# Fitting a nanobody to a DUF2693 domain-containing protein

This site posed a problem of mixed chemistry. Aromatic and aliphatic side chains lay among histidines, arginines and an aspartate, spread over helices, strands and loops. A binder had to cover greasy surface while finding partners for any polar groups it shielded from water.

The target was a DUF2693 domain-containing protein from Bacteroidaceae: MKKQTLGHQPNHVTKEERVENLWKKLIRQETDLSDETIAWMTRRILQLTDYMAYGCALIAYRKQNGEFYMARGTLVYYEAHFHRKYDIEHIRNHVVYWDIEQQGWRTFQIENFLEWKPVVN

The starting binder was a 121-residue nanobody: QVQLVESGGRLVQTGGSLRLSCAASGDTFSIINMGWFRQAPGKEREFVAAIFWDSGTTYYADSVAGRFTISRDNAKNTVALQMNSLKPEDTAIYYCAATAIVSDDLLEDYWGQGTQVTVSS

Backbone model:
């Protein structure tokens, strides 16, 4: 009997799922972290980028030289500055933010991410 | 650290075609995407097209989709904008732009000097 499953449109993998899969792979390549930790990191960073679209976050990570770094960051100004939407899928293994104290655009590498929390009041 | 030079702008008739080119020099390995913006007299600069360096993924403004094609030349450090079915409203100075991740994970944009495109009726 031939295949009968003729769906009109299959479920597409969402952009979030594509980014999640990509980031898990990249972090796994650069670290010895457990799969559970990598999944947690990936989810936390995705939540951070969503939050920064509308708010400011306190972000902790390590720079490439190993230095611990904390910054208040946001993406609220991204579209006004770059004249296009932020596309997390195509910024390699980096996440972009506006560093409020330094008044400049910075990135962090996803494998070096530690944690974030919302900045309220 | 990145220099961009546009070329190819000139006067063309409505319905005509034109190809713009942008050559990048300097620290070109840091480039993550390149693209084109345009500014007509009395208007704000607007996005036209972009191509991501590693993936080749392209994006277009709605006003040019289907008429313009951005591509990367064999020279690797050059992008081109093929403009077909030109209309008078396409008249503008066209700017090449690049976004790069530079030292210390900074995100910077670079702009060319612009090339004038004029579409006569």
């Amino acid at each position: 009997m031939k295949k009968q499953t003729l769906g009109h449109q299959p479920n597409h993998v969402t952009k979030e799922e594509r980014v999640e899969n990509l980031w898990k792979k990249l972090i796994r390549q650069e670290t010895d972290l457990s799969d559970e930790t990598i999944a947690w990191m990936t989810r936390r960073i995705l939540q951070l980028t969503d939050y920064m679209a509308y708010g400011c976050a306190l972000i902790a990570y390590r720079k490439q030289n190993g230095e611990f770094y904390m910054a208040r960051g946001t993406l609220v100004y991204y579209e006004a500055h770059f004249h296009r939407k932020y596309d997390i899928e195509h910024i390699r293994n980096h996440v972009v933010y506006w560093d409020i104290e330094q008044q400049g655009w910075r990135t962090f590498q996803i494998e070096n991410f530690l944690e974030w929390k919302p900045v309220v009041n | 650290q990145v220099q961009l030079v546009e070329s190819g702008g000139r006067l063309v008739q409505t319905g005509g075609s034109l190809r713009l080119s942008c050559a990048a020099s300097g620290d070109t390995f840091s480039i993550i995407n390149m693209g084109w913006f345009r500014q007509a007299p009395g208007k704000e600069r607007e996005f036209v097209a972009a191509i991501f360096w590693d993936s080749g993924t392209t994006y277009y403004a709605d006003s040019v989709a289907g008429r313009f094609t951005i591509s990367r030349d064999n020279a690797k450090n050059t992008v081109a904008l093929q403009m077909n079915s030109l209309k008078p409203e396409d008249t503008a100075i066209y700017y090449c732009a690049a976004t790069a991740i530079v030292s210390d994970d900074l995100l910077e944009d670079y702009w060319g000097q612009g090339t004038q495109v004029t579409v006569s009726s």

Numbering runs sequentially along each chain and follows no antibody scheme. All structures and effects were computed, and none was measured by experiment. Each candidate carried one swap and was compared with the running best, initially the starting nanobody.

## CDR1 and CDR2 against the helices and loops

The I32Y variant of the binder was predicted to gain affinity. In CDR1, Ile32 had rested against the target's Ile91 and Arg92. Tyr32 instead met the target's Phe82, His94 and Val96 and hydrogen-bonded to its Tyr78, so a broad ring with a polar tip probably suited this patch. The whole binder also shifted, giving up its links to the target's Arg92 and Asp87 while CDR2 settled against the target's Arg84. This candidate became the running best.

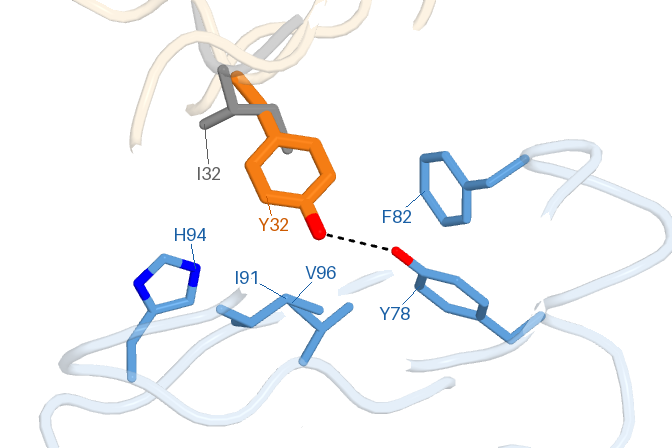
I32Y near target Tyr78, Phe82, Ile91, His94 and Val96, with the old binder laid onto the new pose (old side chain gray, new one orange, target residues blue). Only one of the repeated predictions is pictured each time, with dashes for its possible hydrogen bonds; the text follows the consensus of the predictions, so the two can differ.

When Y59F was introduced into the running best, predicted binding declined sharply. In CDR2, Tyr59 had lain against the target's His83 and Arg84, but the variant could not be placed reliably. Only a hydroxyl had gone, and it had no hydrogen bond to the target at this stage, so the contacts left the loss unexplained.

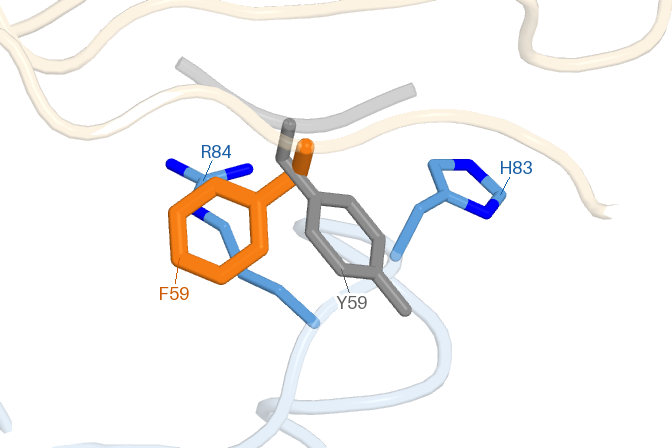
Y59F beside target His83 and Arg84.

## The CDR3 loop

Modelled binding with D109L worsened greatly. The binder's Asp109 had hydrogen-bonded to the target's His81, which a leucine side chain cannot do. No trustworthy pose emerged, perhaps because that polar link had helped position the loop.

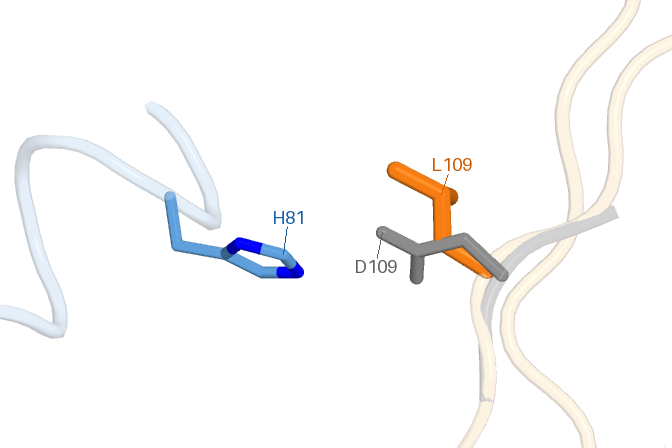
D109L near target His81, with the variant laid onto the earlier design's pose.

The T99Y variant lost much of its predicted affinity. The binder's small Thr99 had nestled against the target's Phe82, whereas the tyrosine version had no convincing placement. There may have been too little room for a ring.

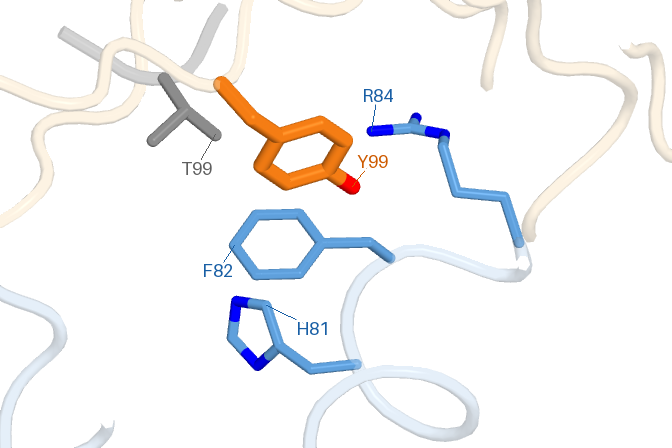
T99Y beside target His81, Phe82 and Arg84.

With D104E in the running best, computed binding declined. The binder's Asp104 had only grazed the target's Lys63, Gln64 and Asn65, and the longer glutamate found no lasting partner. Keeping the charge was not enough, though such faint contacts offered little explanation. None of these CDR3 swaps was kept.

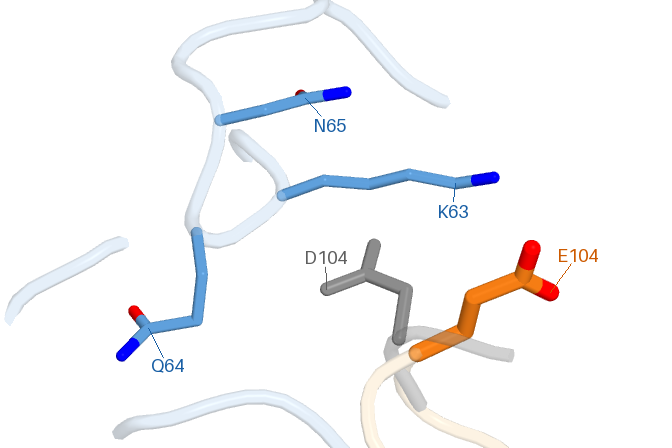
D104E near target Lys63, Gln64 and Asn65.

## Around the target's Arg84 and His90

Predicted binding with F52K worsened severely. In CDR2, Phe52 had leaned on the target's Arg84, and with lysine the complex could not be modelled with confidence. Placing a positive charge near that arginine was a plausible cause.

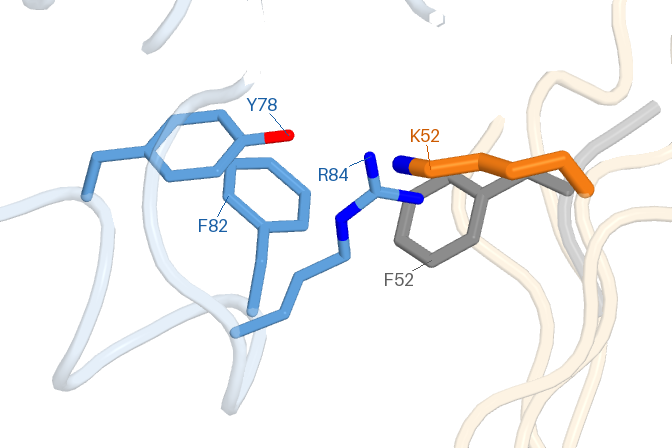
F52K near target Tyr78, Phe82 and Arg84, with the variant laid onto the earlier design's pose.

The N33E variant was predicted to gain substantial affinity. In CDR1, Asn33 had merely brushed the target's Phe82, while Glu33 formed a salt bridge with the target's Arg84. Extra reach and a complementary charge probably drove the gain. The binder's Tyr59 also regained a hydrogen bond to the target's Asp87, although its Tyr32 lost touch with the target's Tyr78 and Phe82. N33E joined I32Y in the running best.

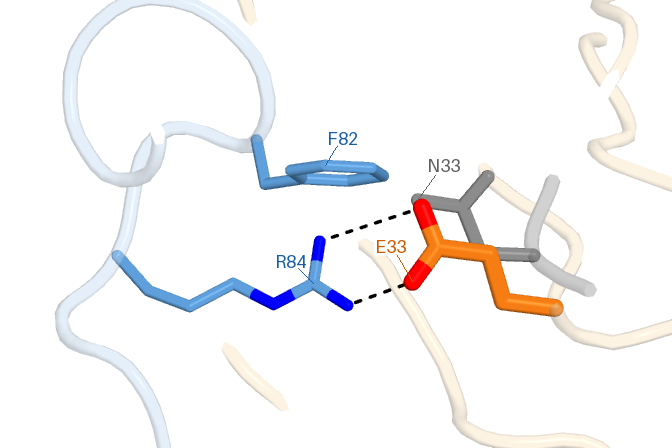
N33E beside target Phe82 and Arg84.

Once T57S was introduced, modelled binding declined steeply. In CDR2, Thr57 had sat against the target's His90. Ser57 kept that contact and added a hydrogen bond, and the binder's Tyr32 recovered its lost partners, while Tyr59 stopped packing against the target's Asp87. Threonine's methyl may have steadied the loop, but the contacts did not account for so large a drop.

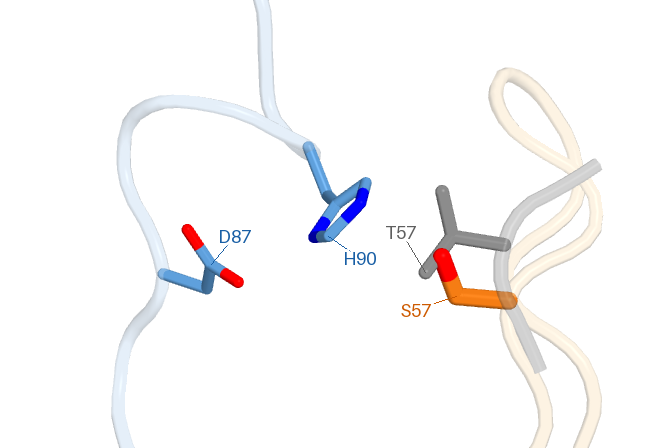
T57S beside target Asp87 and His90.

Computed binding with F52L improved. By now the binder's Phe52 touched the target's Arg84, His90 and Ile91, of which Leu52 kept only His90. However, the binder's Tyr32 returned to the target's Tyr78 and Phe82, and Glu33 also packed against Phe82, while CDR3 shed some contacts. A smaller side chain that was still nonpolar, unlike the earlier lysine, may have let CDR1 seat more closely. F52L was carried forward into the running best.

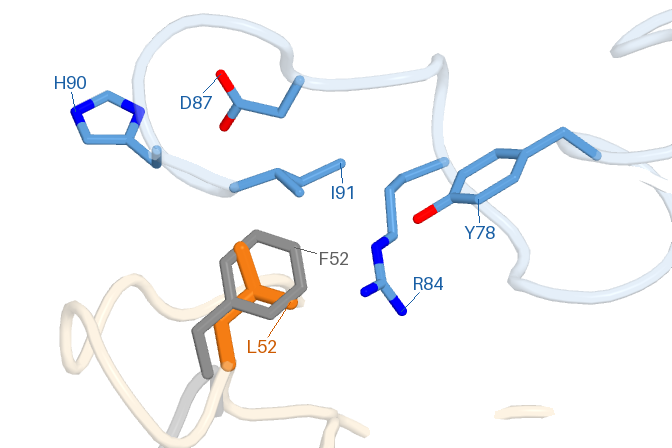
F52L near target Tyr78, Arg84, Asp87, His90 and Ile91.

## CDR1 beside the target's Phe82

The Y32E variant suffered a large loss of predicted affinity. The binder's Tyr32 had spanned the target's Phe82, Ile91, His94 and Val96 while hydrogen-bonding to Tyr78. Glu32 managed only a hydrogen bond to His94, and the binder's Thr99 left Phe82 as well. A carboxylate was apparently a poor substitute for a ring on this largely nonpolar patch.

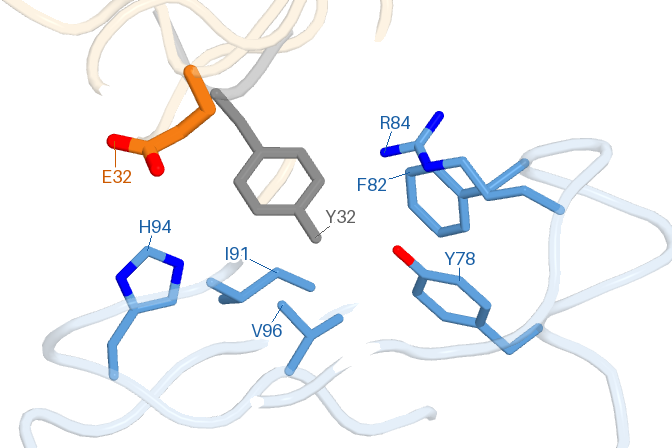
Y32E among target Tyr78, Phe82, Arg84, Ile91, His94 and Val96.

When E33V entered the running best, predicted binding fell markedly. The binder's Val33 still touched the target's Phe82 but could not replace the salt bridge to Arg84, and its Tyr59 came away from the target's Asp87. Together with the earlier asparagine, this suggested that the charge pair was glutamate's main contribution.

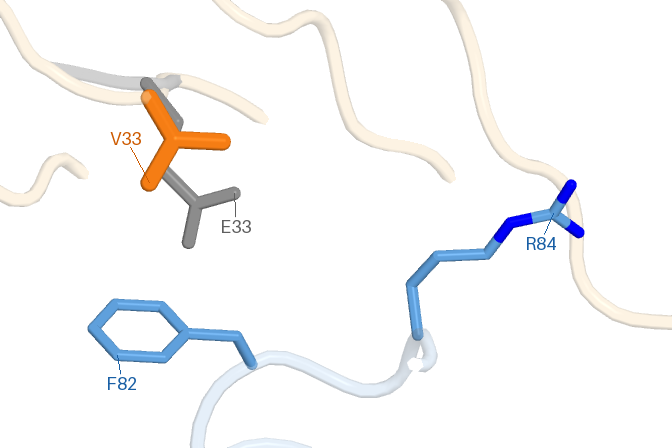
E33V beside target Phe82 and Arg84.

## The target's strands and the surrounding CDR contacts

Modelled binding with D105T held. In CDR3, Asp105 had touched the target's Lys63, formed a salt bridge with Arg106 and paired backbone to backbone with Thr107. The binder's Thr105 exchanged the salt bridge for a hydrogen bond and kept the rest, suggesting that the charge was dispensable. The running best retained aspartate.

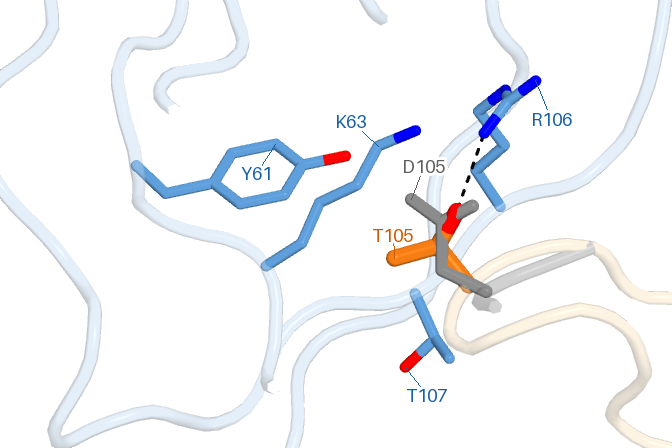
D105T near target Tyr61, Lys63, Arg106 and Thr107.

The S55G variant was computed to lose a great deal of affinity. In CDR2, Ser55 had rested on the target's His90 and hydrogen-bonded to its backbone, whereas glycine made no sustained contact. CDR3 gained backbone hydrogen bonds, but the binder's Tyr32 lost the target's Tyr78, Phe82 and His94. Removing an anchor and loosening the loop may have unsettled neighboring CDR1.

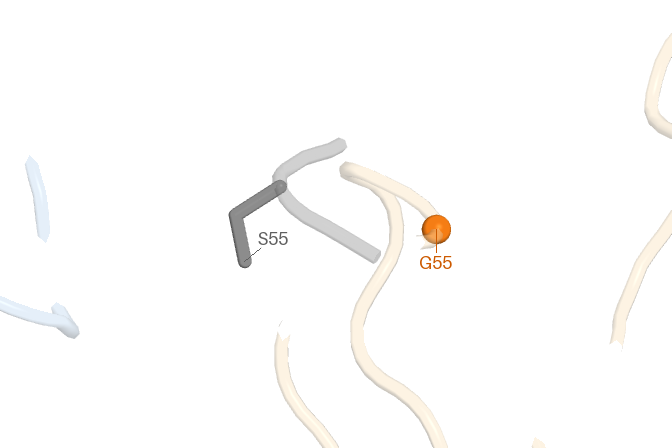
S55G with the old binder laid onto the new pose, and no target residue close enough to be drawn.

When Y59F was tried again, on the updated running best, predicted binding declined. This time the binder's Tyr59 had a hydrogen bond to the target's Asp87. Phe59 stayed against the target's Arg84 but lost Asp87 altogether. Both attempts favored the hydroxyl, though only here was its likely role visible.

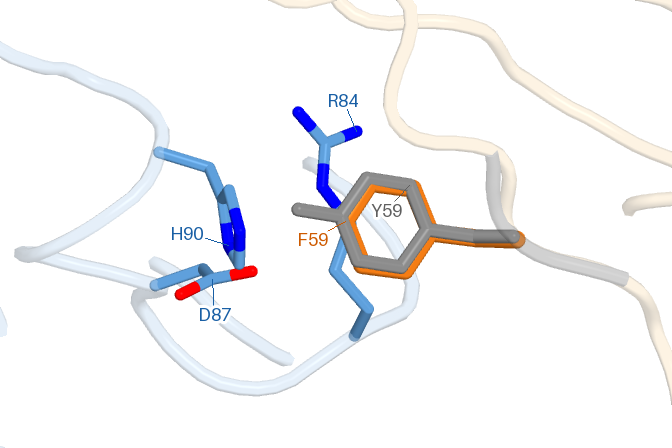
Y59F near target Arg84, Asp87 and His90.

Predicted binding with Y32Q worsened considerably. The binder's Gln32 scarcely reached the target's His94 and made none of tyrosine's other contacts, while Tyr59 again lost the target's Asp87. Since neutral glutamine also fared poorly, charge alone was unlikely to explain the glutamate result. The missing ring was the simpler explanation.

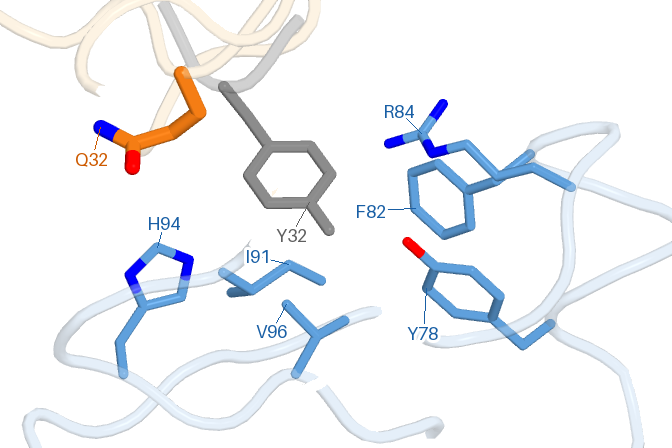
Y32Q among target Tyr78, Phe82, Arg84, Ile91, His94 and Val96.

The D105R variant kept its predicted affinity. The binder's Arg105 gave up aspartate's contacts with the target's Lys63 and Arg106, lay against Gln64, Thr107 and Gln109, and hydrogen-bonded to Gln109. Neighboring Asp104 took over the salt bridge to the target's Arg106. The backbone pairing with Thr107 survived, as it had with threonine, and probably mattered more than the side chain. The swap was not adopted.

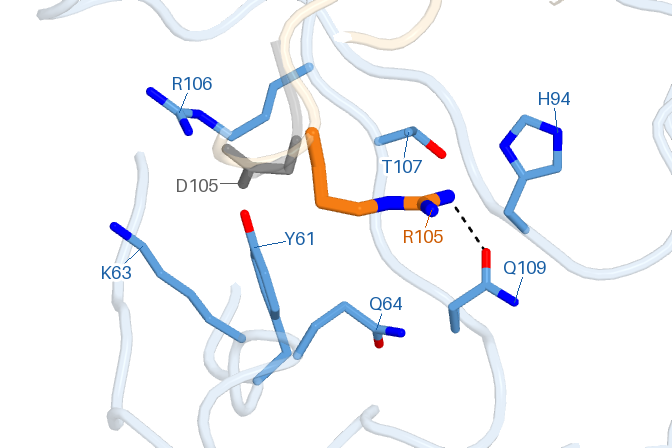
D105R near target Tyr61, Lys63, Gln64, His94, Arg106, Thr107 and Gln109.

## The assembled interface

The best design overall combined I32Y, N33E and F52L. It was predicted to bind far better than the starting nanobody, with a confidently modelled interface.

Its sequence was: QVQLVESGGRLVQTGGSLRLSCAASGDTFSIYEMGWFRQAPGKEREFVAAILWDSGTTYYADSVAGRFTISRDNAKNTVALQMNSLKPEDTAIYYCAATAIVSDDLLEDYWGQGTQVTVSS

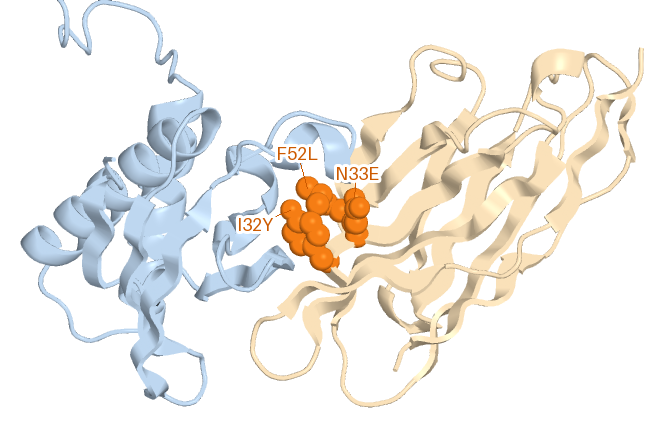
The final complex, with the target pale blue, the binder pale orange and the side chains that differ from the start as orange spheres.

## What this target wants from a binder

The predictions favored a CDR1 with tyrosine at position 32, covering the target's patch around Phe82 and Val96, and glutamate at 33, pairing with the target's Arg84. In CDR2 they favored nonpolar leucine at 52, serine at 55 and threonine at 57 around the target's His90, with tyrosine at 59 offering its hydroxyl to Asp87.

In CDR3 they preferred a small threonine at 99 and aspartates at 104 and 109. Position 105 tolerated acidic, neutral and basic side chains, with its backbone paired to the target's Thr107 throughout. The binder's Leu107 also packed on the target's strands and paired with the backbone of Trp105, but was never varied.

The predictions argued against replacing the ring at binder position 32 with a flexible polar chain, removing the acid at 33 or 109, placing lysine at 52 or adding bulk at 99. They also disfavored trimming even a hydroxyl or methyl from positions 55, 57 and 59.